Biochemist: The target is a fasciclin domain protein from Candidatus Prometheoarchaeum syntrophicum: MNAFNLFLEGIEAVKLTEDLKDKGPFTIIAPVEEAIRKLPEKTIFKLFHDKEVLRKVFSNHILPGKHSSFDLSHRKSIPTLEGNMIEIFQNGEKIGSANILIKDILGTNGVIHIVDNLMVPDDVFDFQV

The starting design is a 63-residue minibinder: SEEQKEELREALRRNESVDEIKPLVMLLFGIKSEEEIKAFEREYDRAESKEDKIEALVDFLLA

A model of the two together, with the target as the first chain:
Amino acid sequence: MNAFNLFLEGIEAVKLTEDLKDKGPFTIIAPVEEAIRKLPEKTIFKLFHDKEVLRKVFSNHILPGKHSSFDLSHRKSIPTLEGNMIEIFQNGEKIGSANILIKDILGTNGVIHIVDNLMVPDDVFDFQV
Amino acid sequence: SEEQKEELREALRRNESVDEIKPLVMLLFGIKSEEEIKAFEREYDRAESKEDKIEALVDFLLA
Repeated sequence: MNAFNLFLEGIEAVKLTEDLKDKGPFTIIAPVEEAIRKLPEKTIFKLFHDKEVLRKVFSNHILPGKHSSFDLSHRKSIPTLEGNMIEIFQNGEKIGSANILIKDILGTNGVIHIVDNLMVPDDVFDFQV
Repeated sequence: SEEQKEELREALRRNESVDEIKPLVMLLFGIKSEEEIKAFEREYDRAESKEDKIEALVDFLLA
């Protein structure tokens, strides 16, 4: 089931919607609802009640530029909107910790790829999330 | 191009329901004019089948 309520709520809460408005192109790596809900309840609570954590995690899911699955298959890494580098594996089928479930929802202002995991930056884990 | 449209249709068909994709598409396309947004919403709201909803999304995504 591809529901995106928690992802969209988080994007709005940290004002990333405004960063996308009137701008682009972007690639959105959209985790399904289950990708977020499978986290421990304490982790979900901390994620949505710590602005710094929420922004770090959710900005990790917006890439500047249009990156199709073909483009991803020709890269070893790709920068996020905040400048972090995400590694690409399995000939573009895996981005960071997330497998692409539905790829290449292409448009004139960007691309949407639907994934099965929330991509959490390493420094959040180092901070004991 | 018609090839681009068909590839996009196939990507959208892989979703069990496209109603959940609509807000992601709207998020990506905040650059569209009020007229373009209204046209998309009319076409989408009028759609009764998954295929018709996909056509509205294709028109919006590629406009």

Where do they meet?

Structural biologist: The binder's second helix lies on a hydrophobic patch that includes target Phe4, Phe7, Leu8, Ile28 and Ile112. Its first helix meets target Ile102, Ile105 and Leu106, and its C-terminus hydrogen-bonds to target Thr108. These structures and all the binding effects are computed, not measured, and may be mistaken.

Biochemist: How would binding shift if the binder took on L24A+L27I?

Structural biologist: In helix 2, Leu24 nestles among target Phe4, Phe7, Leu8, Ala30 and Ile112, while Leu27 meets target Ile11, Thr17, Leu20 and Ile28. Binding would likely weaken greatly. No reliable bound arrangement emerges, perhaps because alanine cannot fill leucine's place. The starting design remains our template, the running best.

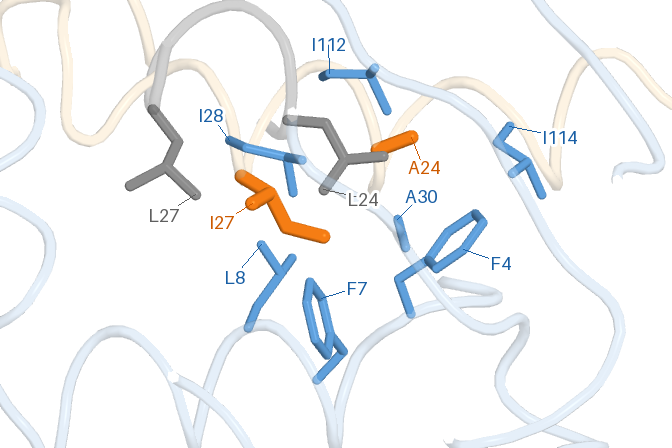
L24A+L27I is shown near target Phe4, Phe7 and Ile112, with old side chains gray, new ones orange and target residues blue. Throughout, dashed lines are the polar contacts of just the one model drawn; the text follows the consensus of the predictions, so the two can differ.

Biochemist: Does G30N+L61H weaken the interaction?

Structural biologist: Binder loop residue Gly30 grazes target Lys21 and Asp22. Leu61, in helix 4, rests on target Gly107 and pairs backbones with Thr108. The interaction is predicted to weaken. Both new residues add hydrogen bonds, but helix 1 loses packing against target Ile105 and Leu106, which polar contacts may not repay.

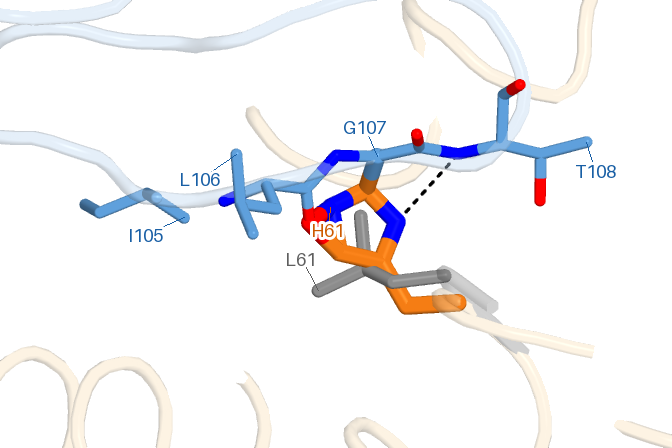
L61H is shown beside target Leu106, Gly107 and Thr108.

Biochemist: What's N15Y+L62N likely to do to binding?

Structural biologist: Asn15, in the binder's first loop, touches target Ile102, and Leu62 in helix 4 skims target Leu106 through Thr108. The pair likely diminishes binding. Tyrosine also reaches target Ile114, but binder Glu20 loses its hydrogen bond to target Ala3, so the ring may nudge its neighbors aside.

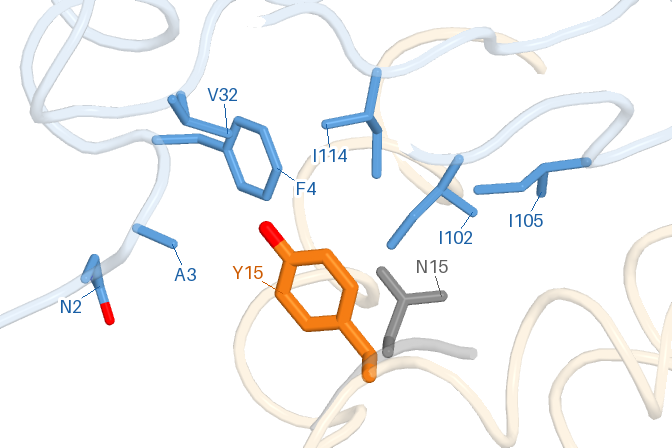
N15Y is shown with target Ala3, Ile102 and Ile114.

Biochemist: How would binding shift with L12K+R14K?

Structural biologist: In helix 1, Leu12 lies against target Ile105 and Arg14 against target Ile102. Binding would probably fall sharply. This candidate finds no dependable placement, plausibly because lysine at 12 puts charge into a hydrophobic contact.

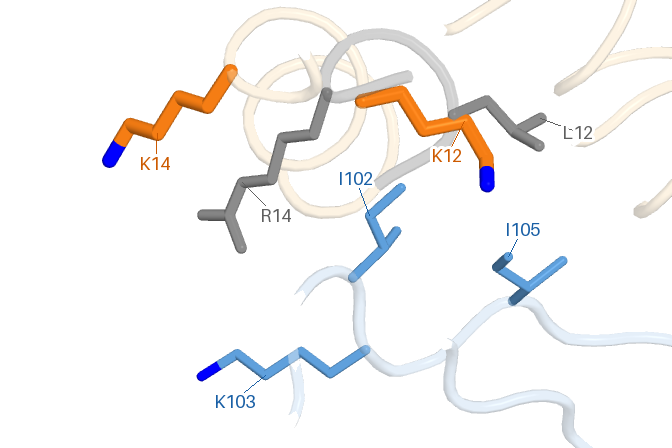
L12K+R14K is shown near target Ile102, Lys103 and Ile105.

Biochemist: Does L61K+L62I weaken the interaction?

Structural biologist: Binder Leu61 holds target Gly107 and Thr108, with Leu62 lightly alongside. The prediction is a much weaker interaction, again without a trustworthy complex. Lysine may unsettle the C-terminal contact, though the substitutions aren't separated.

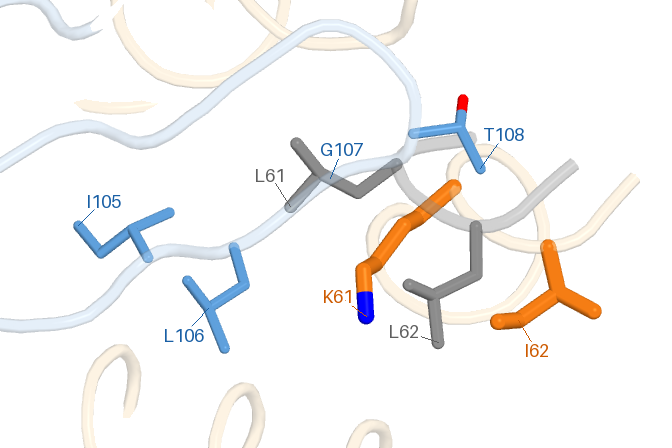
L61K+L62I is laid onto the earlier design's pose beside target Ile105 through Thr108.

Biochemist: What's N15V+G30P likely to do?

Structural biologist: Binder Asn15 touches target Ile102, and binder Gly30 brushes target Lys21 and Asp22. The pair likely enhances binding, and this candidate becomes the template. Valine keeps the Ile102 contact and proline settles against target Lys21. Valine may suit its nonpolar neighbor better, while proline may stiffen the loop.

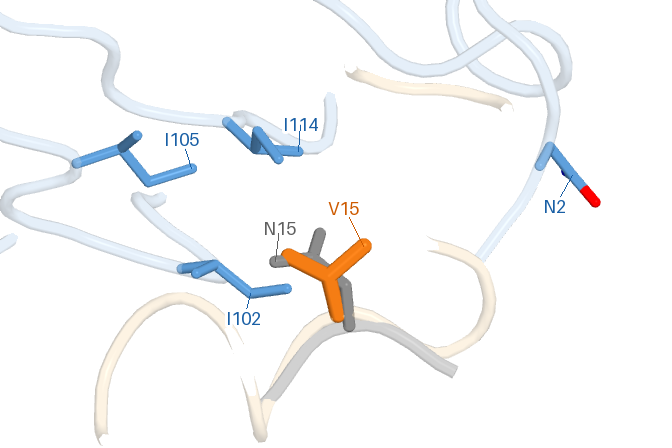
N15V is shown near target Ile102, Ile105 and Ile114.

Biochemist: How would binding respond to E20Q+L61K?

Structural biologist: Glu20 in helix 2 touches target Ala3, and binder Leu61 still holds target Gly107 and Thr108. Binding would likely weaken greatly. Glutamine touches target Asn2 and Ala3, while lysine lies on target Leu106 and Gly107 but loses the Thr108 hydrogen bonds. That loss seems the likelier cause.

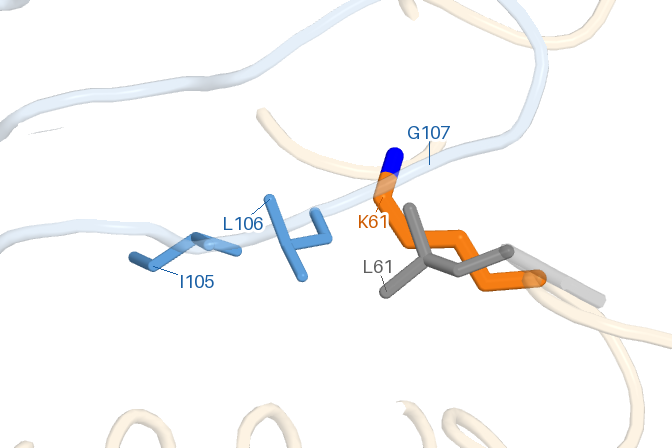
L61K is shown beside target Ile105, Leu106 and Gly107.

Biochemist: Does L8S+K22V+K32Y weaken the interaction?

Structural biologist: Binder Leu8, in helix 1, leans on target Ile105 and Leu106, while Lys22 in helix 2 and Lys32 in the following loop have no lasting target contact. The interaction is predicted to tighten, so all three enter the template. Serine hydrogen-bonds to the target's Leu106 backbone, binder Gln4 and Glu7 now reach that leucine, and binder Ala11 meets target Ile105. A smaller residue may let helix 1 settle closer.

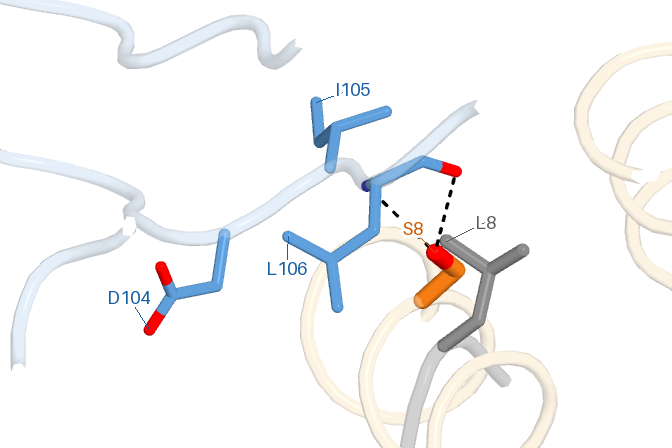
L8S is shown with target Asp104, Ile105 and Leu106.

Biochemist: What's I21A+L61V+L62Y likely to do?

Structural biologist: Ile21 in helix 2 bridges target Phe4 and Ile105, and the two leucines cover target Leu106 through Thr108. Binding likely diminishes sharply. Tyrosine bonds to the target's Leu106 backbone, but alanine and valine hardly reach the target, and position 61 loses its Thr108 bonds. Shortening two anchors probably outweighs the gain.

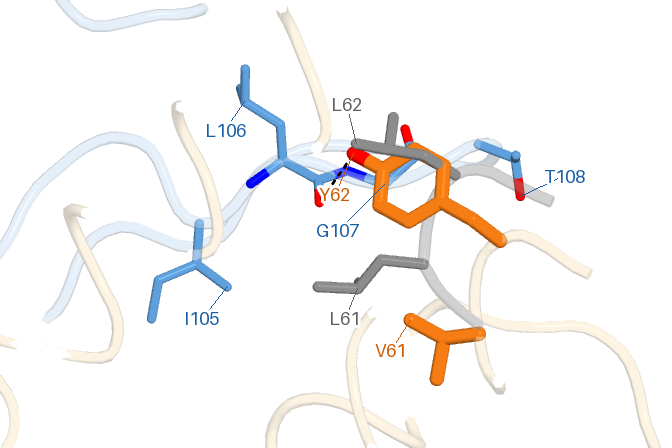
L61V+L62Y is shown beside target Ile105 through Thr108.

Biochemist: How would binding shift with A11E+L27I+F29L?

Structural biologist: Binder Ala11 touches target Ile105, Leu27 meets target Leu8, Ile11 and Thr17, and loop residue Phe29 meets target Gly107 and Asn109. Binding would likely be far weaker. Glutamate touches target Lys103 instead, isoleucine loses target Ile11, and leucine shifts to target Gly110 and Ile112. Poorer hydrophobic fit could be responsible.

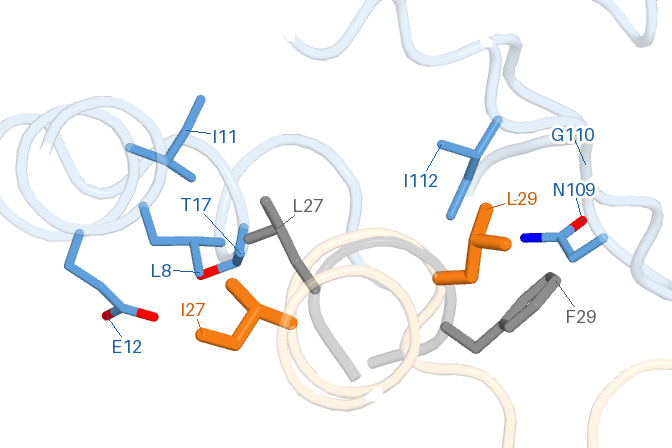
L27I+F29L is shown near target Leu8, Ile11, Thr17 and Ile112.

Biochemist: Does R14M+V15D+E20Y weaken the interaction?

Structural biologist: Binder Arg14 and Val15 both contact target Ile102, the arginine also bonds to the target's Leu101 backbone, and binder Glu20 touches target Ala3. The modelled interaction weakens greatly. Tyrosine spreads over target Met1 through Ala3, but methionine loses the hydrogen bond and aspartate scarcely reaches Ile102. A carboxylate probably suits that nonpolar spot poorly.

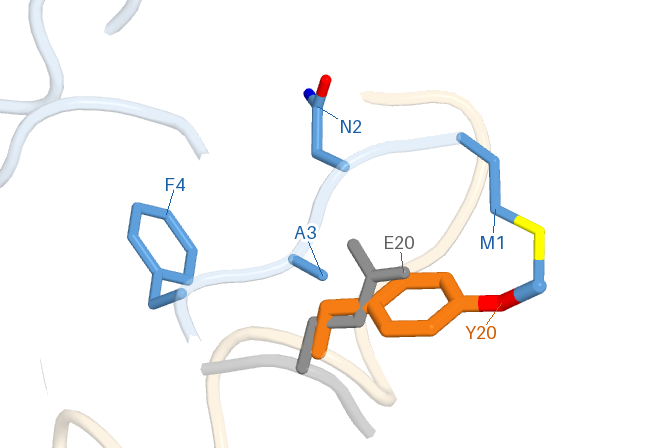
E20Y is shown with target Met1 through Phe4.

Biochemist: What's P23F+L24A+L27F likely to do?

Structural biologist: In helix 2, Pro23 touches target Leu8, Leu24 fills the central patch, and Leu27 meets target Leu8, Ile11 and Thr17. Binding likely drops steeply. Both phenylalanines retain those contacts, and the one at 27 adds target Glu12, but alanine only grazes the patch. Nearby bulk apparently cannot replace Leu24.

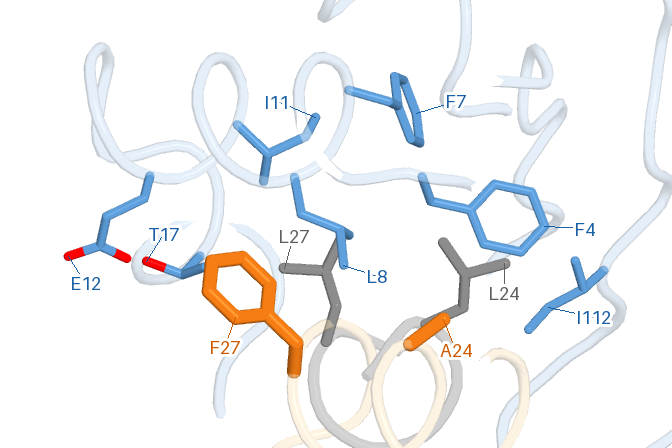
L24A+L27F is shown near target Phe4, Leu8, Ile11 and Glu12.

Biochemist: How would binding shift with Q4R+I31G?

Structural biologist: Gln4 in helix 1 rests on target Leu106, and binder loop residue Ile31 only brushes target Asp22. Binding would probably strengthen, and both join the template. Arginine keeps the Leu106 contact, glycine contributes little directly, and binder Tyr32 now meets target Asn109. Glycine may let the loop rearrange, though the contacts don't settle it.

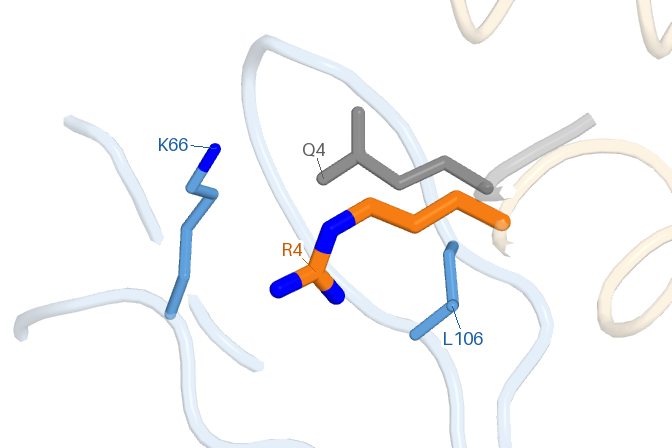
Q4R is shown with target Lys66 and Leu106.

Biochemist: Does R4Y+G31Y weaken the interaction?

Structural biologist: Binder Arg4 lies on target Leu106, and Gly31 skims target Asn109. Weakening is predicted. The tyrosines pack against those same residues, while binder Glu7 approaches target Asp104. Repulsion between those acids, or lost loop freedom, could explain it.

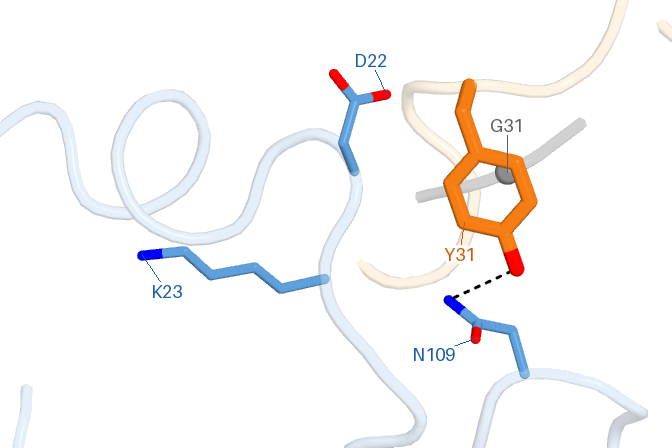
G31Y is shown near target Asp22, Lys23 and Asn109, with the old binder laid onto the new pose.

Biochemist: What's V25F+G31Q likely to do?

Structural biologist: Val25 in helix 2 just reaches target Ile112, as binder Gly31 does target Asn109. The pair likely diminishes binding greatly. Phenylalanine contacts target Ile105 and Ile112, and glutamine contacts Asn109, but binder Tyr32 and Leu61 lose their packing and the same two acids draw close. Added bulk may distort the fit.

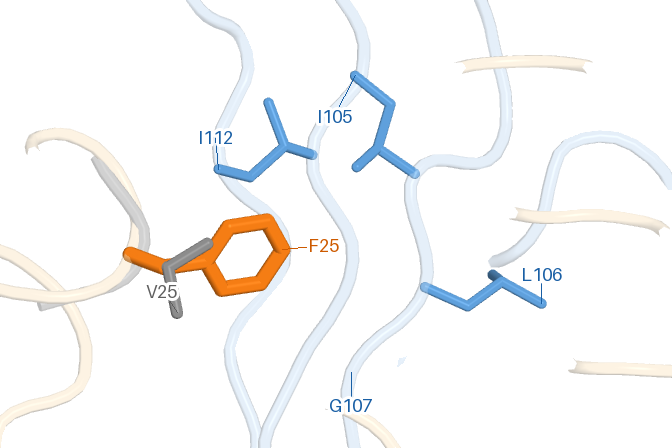
V25F is shown near target Ile105 and Ile112.

Biochemist: How would binding shift with S8R+F29L?

Structural biologist: Binder Ser8 bonds to the target's Leu106 backbone, and Phe29 now sits against target Ile28 and Asn109 through Ile112. Binding would likely weaken. Arginine keeps the bond, but binder Glu7 leaves target Leu106, and leucine retains only target Gly110 and Ile112. Crowding at 8 and underfilling at 29 are both plausible.

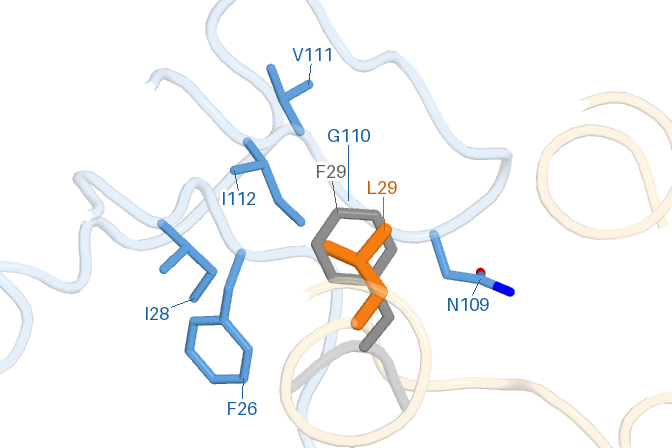
F29L is shown with target Phe26, Ile28 and Asn109 through Ile112.

Biochemist: Does P23K+A63I weaken the interaction?

Structural biologist: Binder Pro23 touches target Leu8, and the terminal Ala63 bonds through its backbone to target Thr108. The predicted interaction is essentially unaffected, so the template stays. Both contacts persist, suggesting neither depends much on the original side chain.

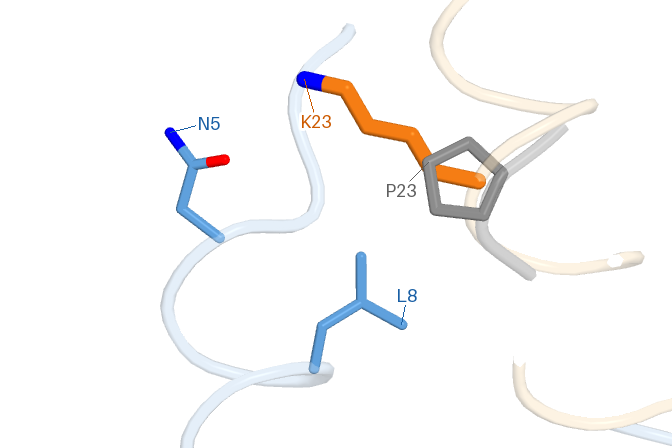
P23K is shown beside target Asn5 and Leu8.

Biochemist: Which design comes out best?

Structural biologist: The one carrying Q4R+L8S+N15V+K22V+G30P+I31G+K32Y, which has a confidently modelled interface and is predicted to bind far better than the start: SEERKEESREALRRVESVDEIVPLVMLLFPGYSEEEIKAFEREYDRAESKEDKIEALVDFLLA

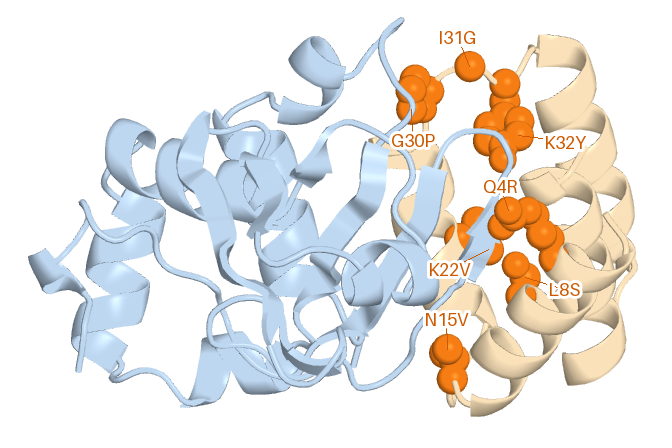
The whole final complex is shown with the target pale blue, the binder pale orange and side chains that differ from the start as orange spheres.

Biochemist: So what does this target want from a binder?

Structural biologist: The substitutions come in groups, so individual roles are inferred. The predictions favor a hydrophobic center of binder Ile21, Leu24, Leu27 and Leu28, with Phe29 reaching target Ile28 and Ile112. They favor nonpolar binder residues at 11, 12 and 15 facing target Ile105 and Ile102, and leucines at 61 and 62, with the backbone bonds to target Thr108 intact. A small serine at binder position 8 and a proline-glycine pair at 30 and 31 appear to help these parts fit, while 23 and 63 seem tolerant.

They disfavor candidates that shrink binder positions 21, 24 or 29, put charge at 11, 12, 15 or 61, or add bulk at 8, 25 or 31, even when new contacts appear.